Student: What surface of this archaeal clan AA aspartic protease does the antibody Fv cover?

Tutor: Mainly exposed strands and adjoining loops. Every structure and outcome here is a computer prediction, with no laboratory measurement behind it.

Student: Here is the target: MKGFFRLGSPIIELKIEGRKVEALLDTGFNGHILLPNSIIQELGLDQIGISDYVTASGDNSFTKVYAGKILFLEEEIEVPILSTDADFALAGMELFDSCKIMIERKKEIVEVVKSR

And the starting design: VH: DVQLQESGPSLVKPSQTLSLTCSVTGDSIRSSLNSWIRKFPGNRLEYMGFVLGYGYTQYNPSLKSRISITRDTSKNQYYLDLNSVTTEDTATYYCANGAGRYWGQGTLVTVSA VL: DIVLTQSPATLSVTPGNSVSLSCRASQSVENVLHWYQQKSHESPRLLIKYASTLLSGIPSRFSGSGSGTDFTLSINSVETEDFGMYFCQQNNGQAITFGGGTKLEIK

Predicted starting complex, target first:
Amino acid sequence: MKGFFRLGSPIIELKIEGRKVEALLDTGFNGHILLPNSIIQELGLDQIGISDYVTASGDNSFTKVYAGKILFLEEEIEVPILSTDADFALAGMELFDSCKIMIERKKEIVEVVKSR
Amino acid sequence: DVQLQESGPSLVKPSQTLSLTCSVTGDSIRSSLNSWIRKFPGNRLEYMGFVLGYGYTQYNPSLKSRISITRDTSKNQYYLDLNSVTTEDTATYYCANGAGRYWGQGTLVTVSA
Amino acid sequence: DIVLTQSPATLSVTPGNSVSLSCRASQSVENVLHWYQQKSHESPRLLIKYASTLLSGIPSRFSGSGSGTDFTLSINSVETEDFGMYFCQQNNGQAITFGGGTKLEIK
């Protein structure tokens, strides 16, 4: 999987329930996917629970957890998706658990491949 | 035409590990929420937990210290391990997916000396 | 954990009459409440999701209502095939929980 840079940040494209979503590759996010509420509602994703998670700001809060099918590294997988009021999505380290990530800032290279 | 089938022992001794298999046909567990639910004598249901296709799990807090839900996507199977069972773990165990749309027929597991 | 209290525990009804089954949550579950039917010797069957959305293939005599803490499953003109157990389930807590069930039986 190849990404790109936007405004100095690494971006990857995900396909979530058939919808293309650009997500910030965020090594500081310990979840799988964080999606804008508007996209969650557009896709009609099913709520599977509530998570007590720490955001990038370090605040403890509860957020709704949804299930969504994504196409990731040529595989369709169902993953937990957290909601946000922000208008951009995050891809976090849980999504990349079995992956190698290569980022070259100056060359604007973002690559994600399966480990082994 | 999604089908789920529970398999495993019907009798387990106290202090042992209860181990069950759910075999799924007609859909991939990789793209599903794969759960275990049990029904006690007296018709009480308990949601035990789930595993998503590539390994994310969530467990009932009351079971968290002794439950494990795992999967093998190459066999299209997922598993329940419940450690240190007592007679209070006697129940009919169901596997389910599709957000509760598809269920196995259930398997009775008796915990008795 | 969010406790779901179902009432009555047993409801006896003559076929053709209508009934309402109650599910009360110990704290708000918003609309994230689902209803299941389980007939004798069968697996549970999902009837209604998100308080009021009837699943495809479920008879239109079933309906659901409520939000927050108080929910109702209604069966208009009960048929003989409707007898069995009914459970509510919520997904708006840190643990997924079921209600204790209501037994619908022939009067």

Tutor: Numbering runs sequentially along each chain. H: and L: mark the binder's heavy and light chains, and unprefixed residues are the target's. Each step alters the template, our best design so far.

Student: H:Gly53, in CDR-H2, only grazes Glu78. What does H:Gly53 to Ser do to the strength of the complex?

Tutor: It is predicted to strengthen it, and this becomes the template. Serine hydrogen-bonds to the backbone of Glu78 through both its main chain and hydroxyl, and H:Leu33 also bonds to Glu78. The strand's exposed edge seems to welcome polar partners.

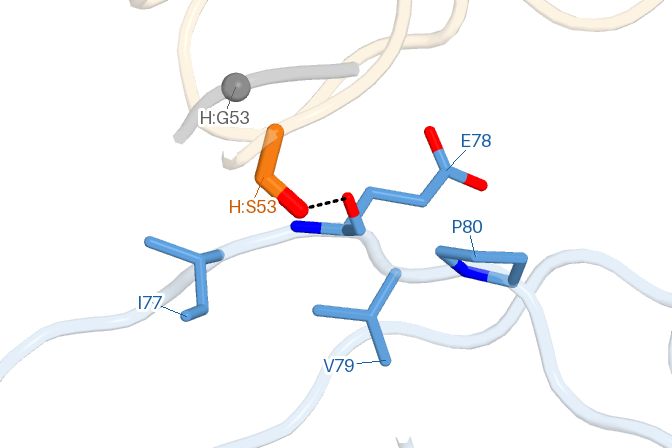
H:Gly53 to Ser near Glu78 and Val79, with the old side chain gray, the new one orange and target residues blue. Each close-up shows one of several predicted models, with close polar atoms joined by dashes; the text follows the consensus of the predictions, so the two can differ.

Student: L:Val32, in CDR-L1, rests against Gln47. Is L:Val32 to Thr likely to make the binder stickier?

Tutor: No, likely less sticky, so valine stays. No reliable pose emerges, leaving the contacts unable to explain why.

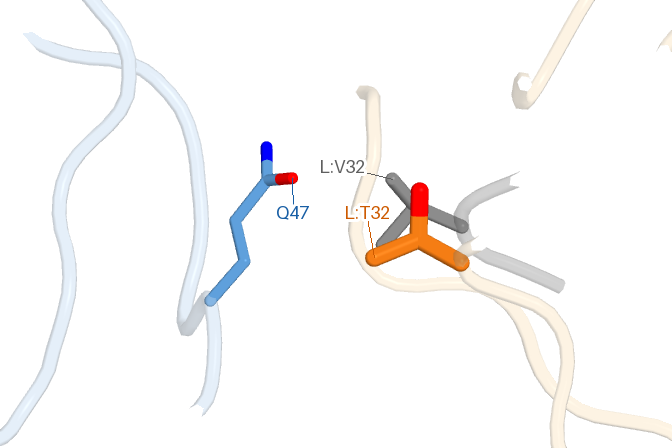
L:Val32 to Thr beside Gln47.

Student: H:Leu52 lies against Glu78 and Pro80. How should H:Leu52 to Tyr rank against the template?

Tutor: Below it in predicted binding. Tyrosine touches Ile48 and Pro80, while H:Tyr54 loses its hold on His32, Val79 and the Leu95 backbone. The bulky ring probably disturbs the loop.

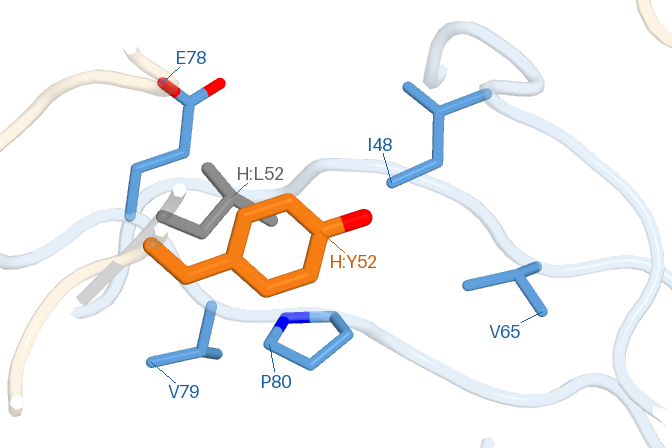
H:Leu52 to Tyr among Ile48, Glu78 and Pro80.

Student: L:Tyr50, in CDR-L2, hydrogen-bonds to Asp46 and the Gln47 backbone. What does L:Tyr50 to Ser do to the complex's strength?

Tutor: Nothing notable is predicted, so tyrosine remains. Serine hardly reaches Asp46, and L:Gly93 loses its bond to Ile50. A new salt bridge from L:Lys49 to Asp46 may compensate.

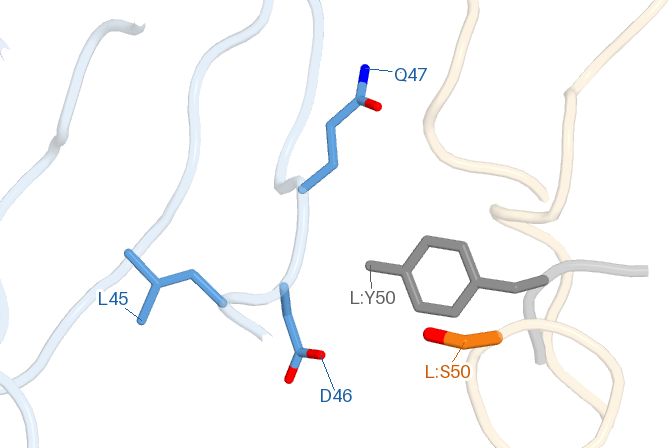
L:Tyr50 to Ser near Asp46 and Gln47.

Student: H:Tyr54 contacts His32, Ile77, Val79 and Leu95, also bonding to the Leu95 backbone. Is H:Tyr54 to Thr likely to be stickier?

Tutor: No, likely unchanged, and the template stands. Threonine keeps only His32, and some neighboring bonds to Glu78 disappear, though H:Ser31 and H:Leu52 gain packing. The ring apparently contributes less than its contacts suggest.

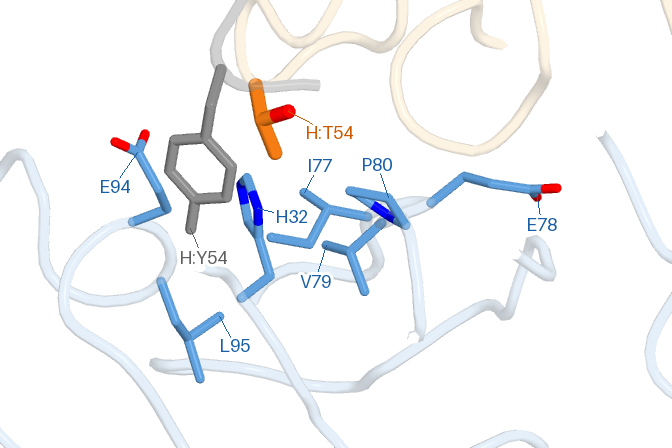
H:Tyr54 to Thr near His32, Ile77, Val79 and Leu95.

Student: Where should L:Val32 to Ile rank, at the position touching Gln47?

Tutor: Below the template in predicted binding. Isoleucine still meets Gln47, so the contacts offer little explanation. Perhaps its extra carbon fits poorly.

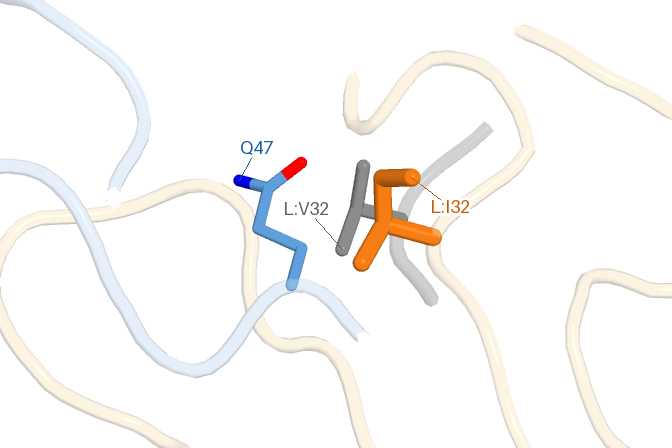
L:Val32 to Ile against Gln47.

Student: What does H:Tyr54 to Leu do to the complex's strength, replacing the ring that spans His32 to Leu95?

Tutor: Nothing notable in the prediction, so it isn't kept. Leucine retains Ile77 and Leu95, and seems an adequate nonpolar substitute.

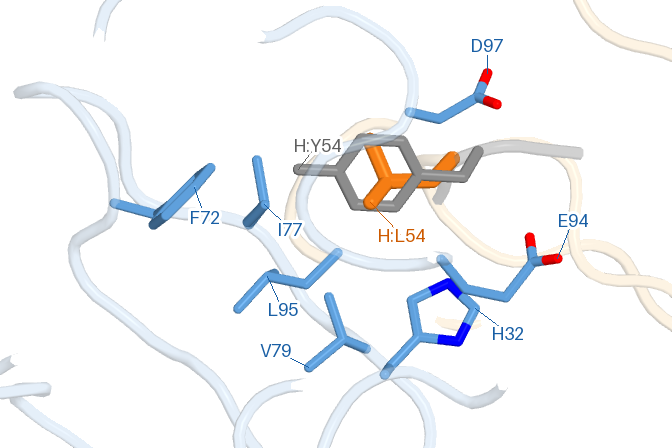
H:Tyr54 to Leu near Ile77, Val79 and Leu95.

Student: H:Ser53 bonds to the Glu78 backbone, and H:Tyr56 leans on His32 and Pro80. Are H:Ser53 to Asn and H:Tyr56 to Asn together likely to be stickier?

Tutor: No, likely less sticky, and both are dropped. H:Asn53 trades the bonds for contact with Ile77, while H:Asn56 just brushes His32 and Glu94. Either loss could be responsible.

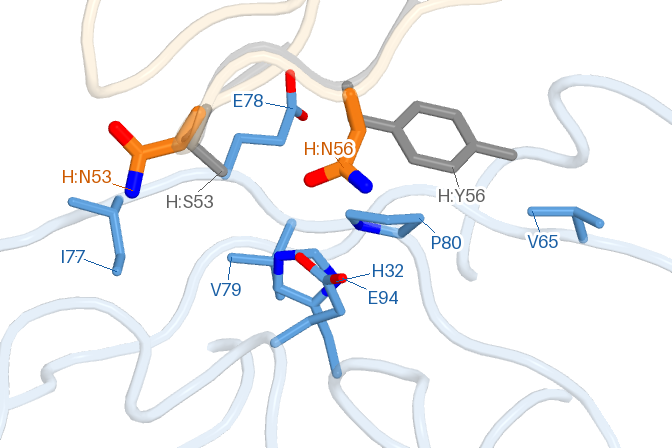
H:Ser53 to Asn and H:Tyr56 to Asn around His32, Glu78 and Pro80.

Student: How should H:Tyr54 to Ser rank, with the same ring by Ile77, Val79 and Leu95 replaced?

Tutor: Far above the template in predicted binding, so it takes over. Serine touches Val79 and bonds to the Glu78 backbone through its main chain and hydroxyl. A few contacts elsewhere go, including the bond from H:Leu33 to Glu78. Serine probably fits against the strand in a way that tyrosine, leucine and even branched threonine cannot.

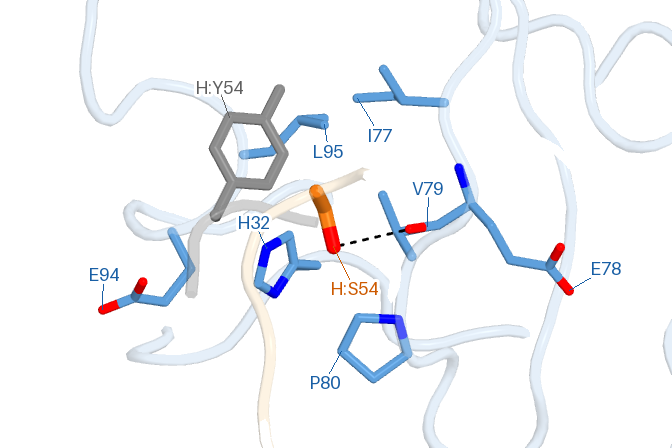
H:Tyr54 to Ser beside Glu78 and Val79.

Student: H:Ser53 still bonds to the Glu78 backbone. What does H:Ser53 to Gly do to the complex's strength?

Tutor: Nothing notable is predicted, and serine stays. Glycine only skims Ile77 and Glu78, and H:Ser32 loses its bond to Glu78. With H:Ser54 holding the strand, the earlier serine may now matter less.

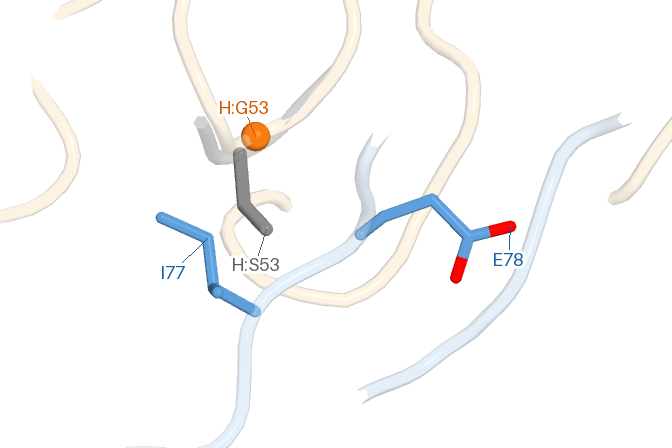
H:Ser53 to Gly near Ile77 and Glu78.

Student: H:Gln58, in CDR-H2, scarcely meets Ile48. Is H:Gln58 to Arg likely to be stickier?

Tutor: No, likely unchanged, so glutamine remains. Arginine bonds to the backbones of Ile48 and Ile50, but immobilizing a long side chain and stripping its water may cancel the gain.

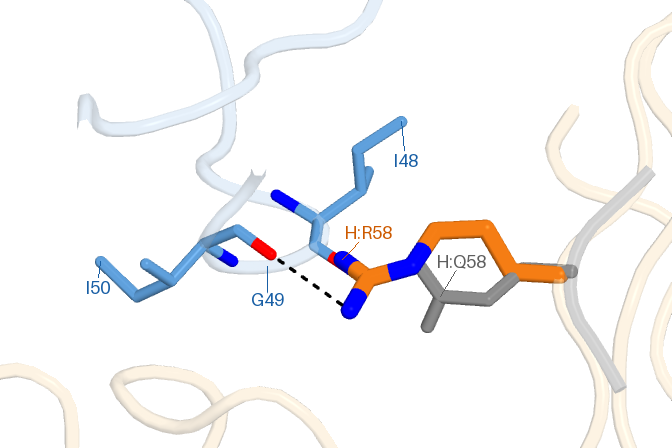
H:Gln58 to Arg near Ile48, Gly49 and Ile50.

Student: H:Leu52 covers Glu78, Val79 and Pro80, and L:Val32 meets Gln47. Where should H:Leu52 to Ile with L:Val32 to Ser rank?

Tutor: Far below the template in predicted binding. Isoleucine keeps the same partners, and serine hydrogen-bonds to Gln47. The other valine replacements cast suspicion on serine, but neither change is tested alone.

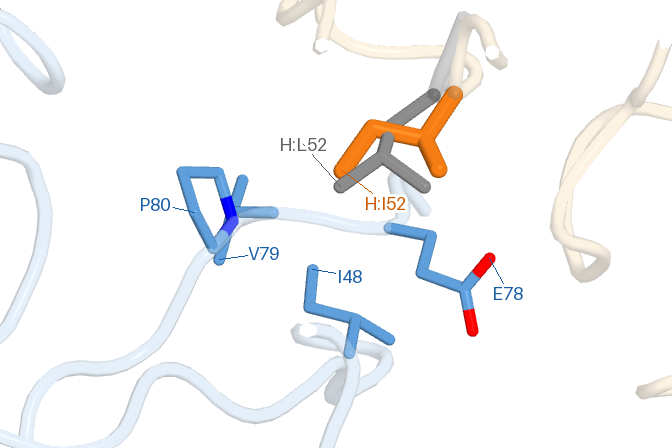
H:Leu52 to Ile against Glu78, Val79 and Pro80.

Student: H:Arg30, in CDR-H1, bonds to the backbones of Glu76 and Glu78. L:Asn91, in CDR-L3, bonds to Gln47 and Gly49. What do H:Arg30 to Leu and L:Asn91 to Ser do to the complex's strength?

Tutor: They are predicted to strengthen it, and both enter the template. Leucine makes only glancing contacts. Serine keeps its main-chain bonds to Gln47 and Gly49 and adds packing with Ile48, while H:Leu33 regains its bond to Glu78. A closer fit may explain it, but the credit belongs to the pair.

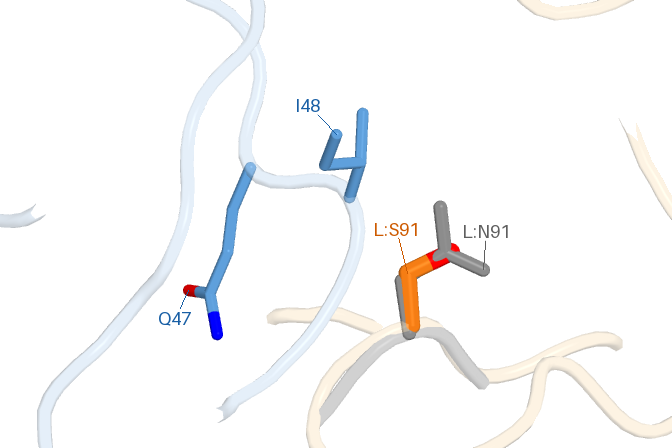
L:Asn91 to Ser beside Gln47 and Ile48.

Student: H:Leu30 lightly touches Lys69 and Glu76 through Glu78, and H:Tyr56 rests on Pro80. Are H:Leu30 to Glu and H:Tyr56 to Arg likely to be stickier?

Tutor: No, likely less sticky, so neither is kept. Arginine contacts His32 and Pro80 and forms a salt bridge with Glu94, while glutamate just grazes Lys69. Added negative charge near the target's glutamates, or the missing ring, could outweigh that bridge.

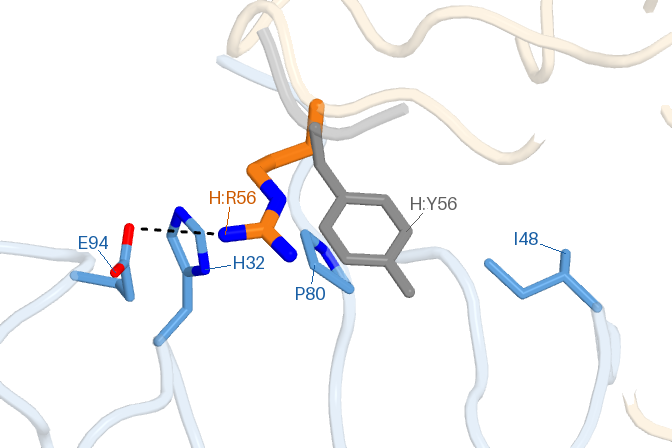
H:Tyr56 to Arg near His32, Pro80 and Glu94.

Student: H:Phe50, in CDR-H2, presses on Ile48. How should H:Phe50 to Trp rank?

Tutor: Far below the template in predicted binding. Tryptophan still touches Ile48, but H:Leu33 loses its bond to Glu78. The larger ring probably crowds the interface.

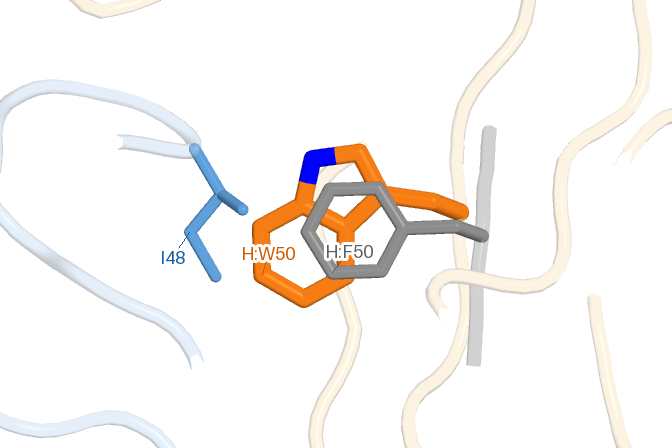
H:Phe50 to Trp against Ile48.

Student: What does L:Val32 to His, again beside Gln47, do to the complex's strength?

Tutor: It is predicted to weaken it greatly, so valine stays. Histidine both touches and hydrogen-bonds to Gln47, but L:Ser91 loses its own bond there. This position seems to need valine's size and nonpolar character together.

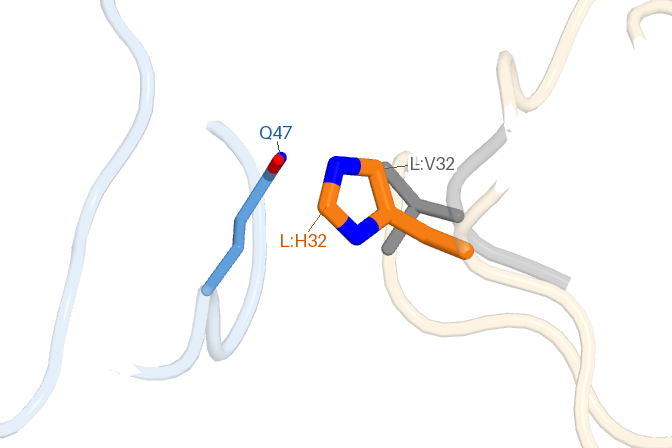
L:Val32 to His beside Gln47.

Student: Which design is best overall?

Tutor: The one carrying H:Arg30 to Leu, H:Gly53 to Ser, H:Tyr54 to Ser and L:Asn91 to Ser. It has a confidently modelled interface and is predicted to bind far better than the start.

Its sequence: VH: DVQLQESGPSLVKPSQTLSLTCSVTGDSILSSLNSWIRKFPGNRLEYMGFVLSSGYTQYNPSLKSRISITRDTSKNQYYLDLNSVTTEDTATYYCANGAGRYWGQGTLVTVSA VL: DIVLTQSPATLSVTPGNSVSLSCRASQSVENVLHWYQQKSHESPRLLIKYASTLLSGIPSRFSGSGSGTDFTLSINSVETEDFGMYFCQQSNGQAITFGGGTKLEIK

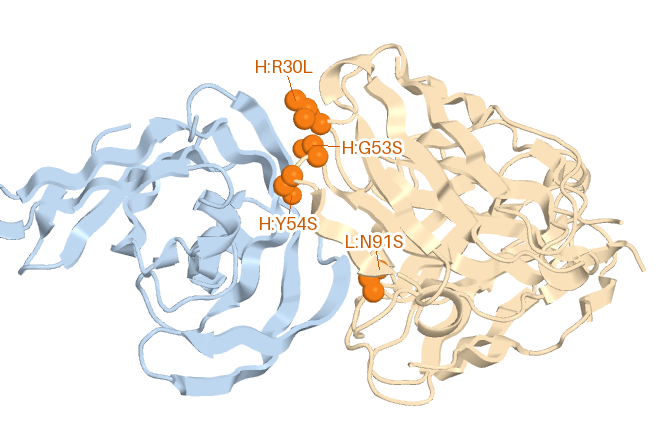
The final complex, with the target pale blue, the binder pale orange and side chains differing from the start as orange spheres.

Student: What does this target want from a binder?

Tutor: The predictions favor hydrogen bonds to its exposed backbone, with closely fitted packing alongside. At Glu78, that means small polar residues, above all H:Ser54, supported by H:Ser53. H:Leu52 covers Glu78 through Pro80, and H:Tyr56 rests on Pro80.

From Gln47 to Ile50, they favor main-chain bonds from L:Ser91 and L:Gly93, with H:Phe50 and H:Leu33 against Ile48 and compact, nonpolar L:Val32 against Gln47. L:Glu30 pairs with Lys64, though that bridge goes untested.

They disfavor bulkier rings at H:50 and H:52, and every replacement tried for L:Val32. An added hydrogen bond or salt bridge is no guarantee of better predicted binding, especially when a neighboring contact is lost.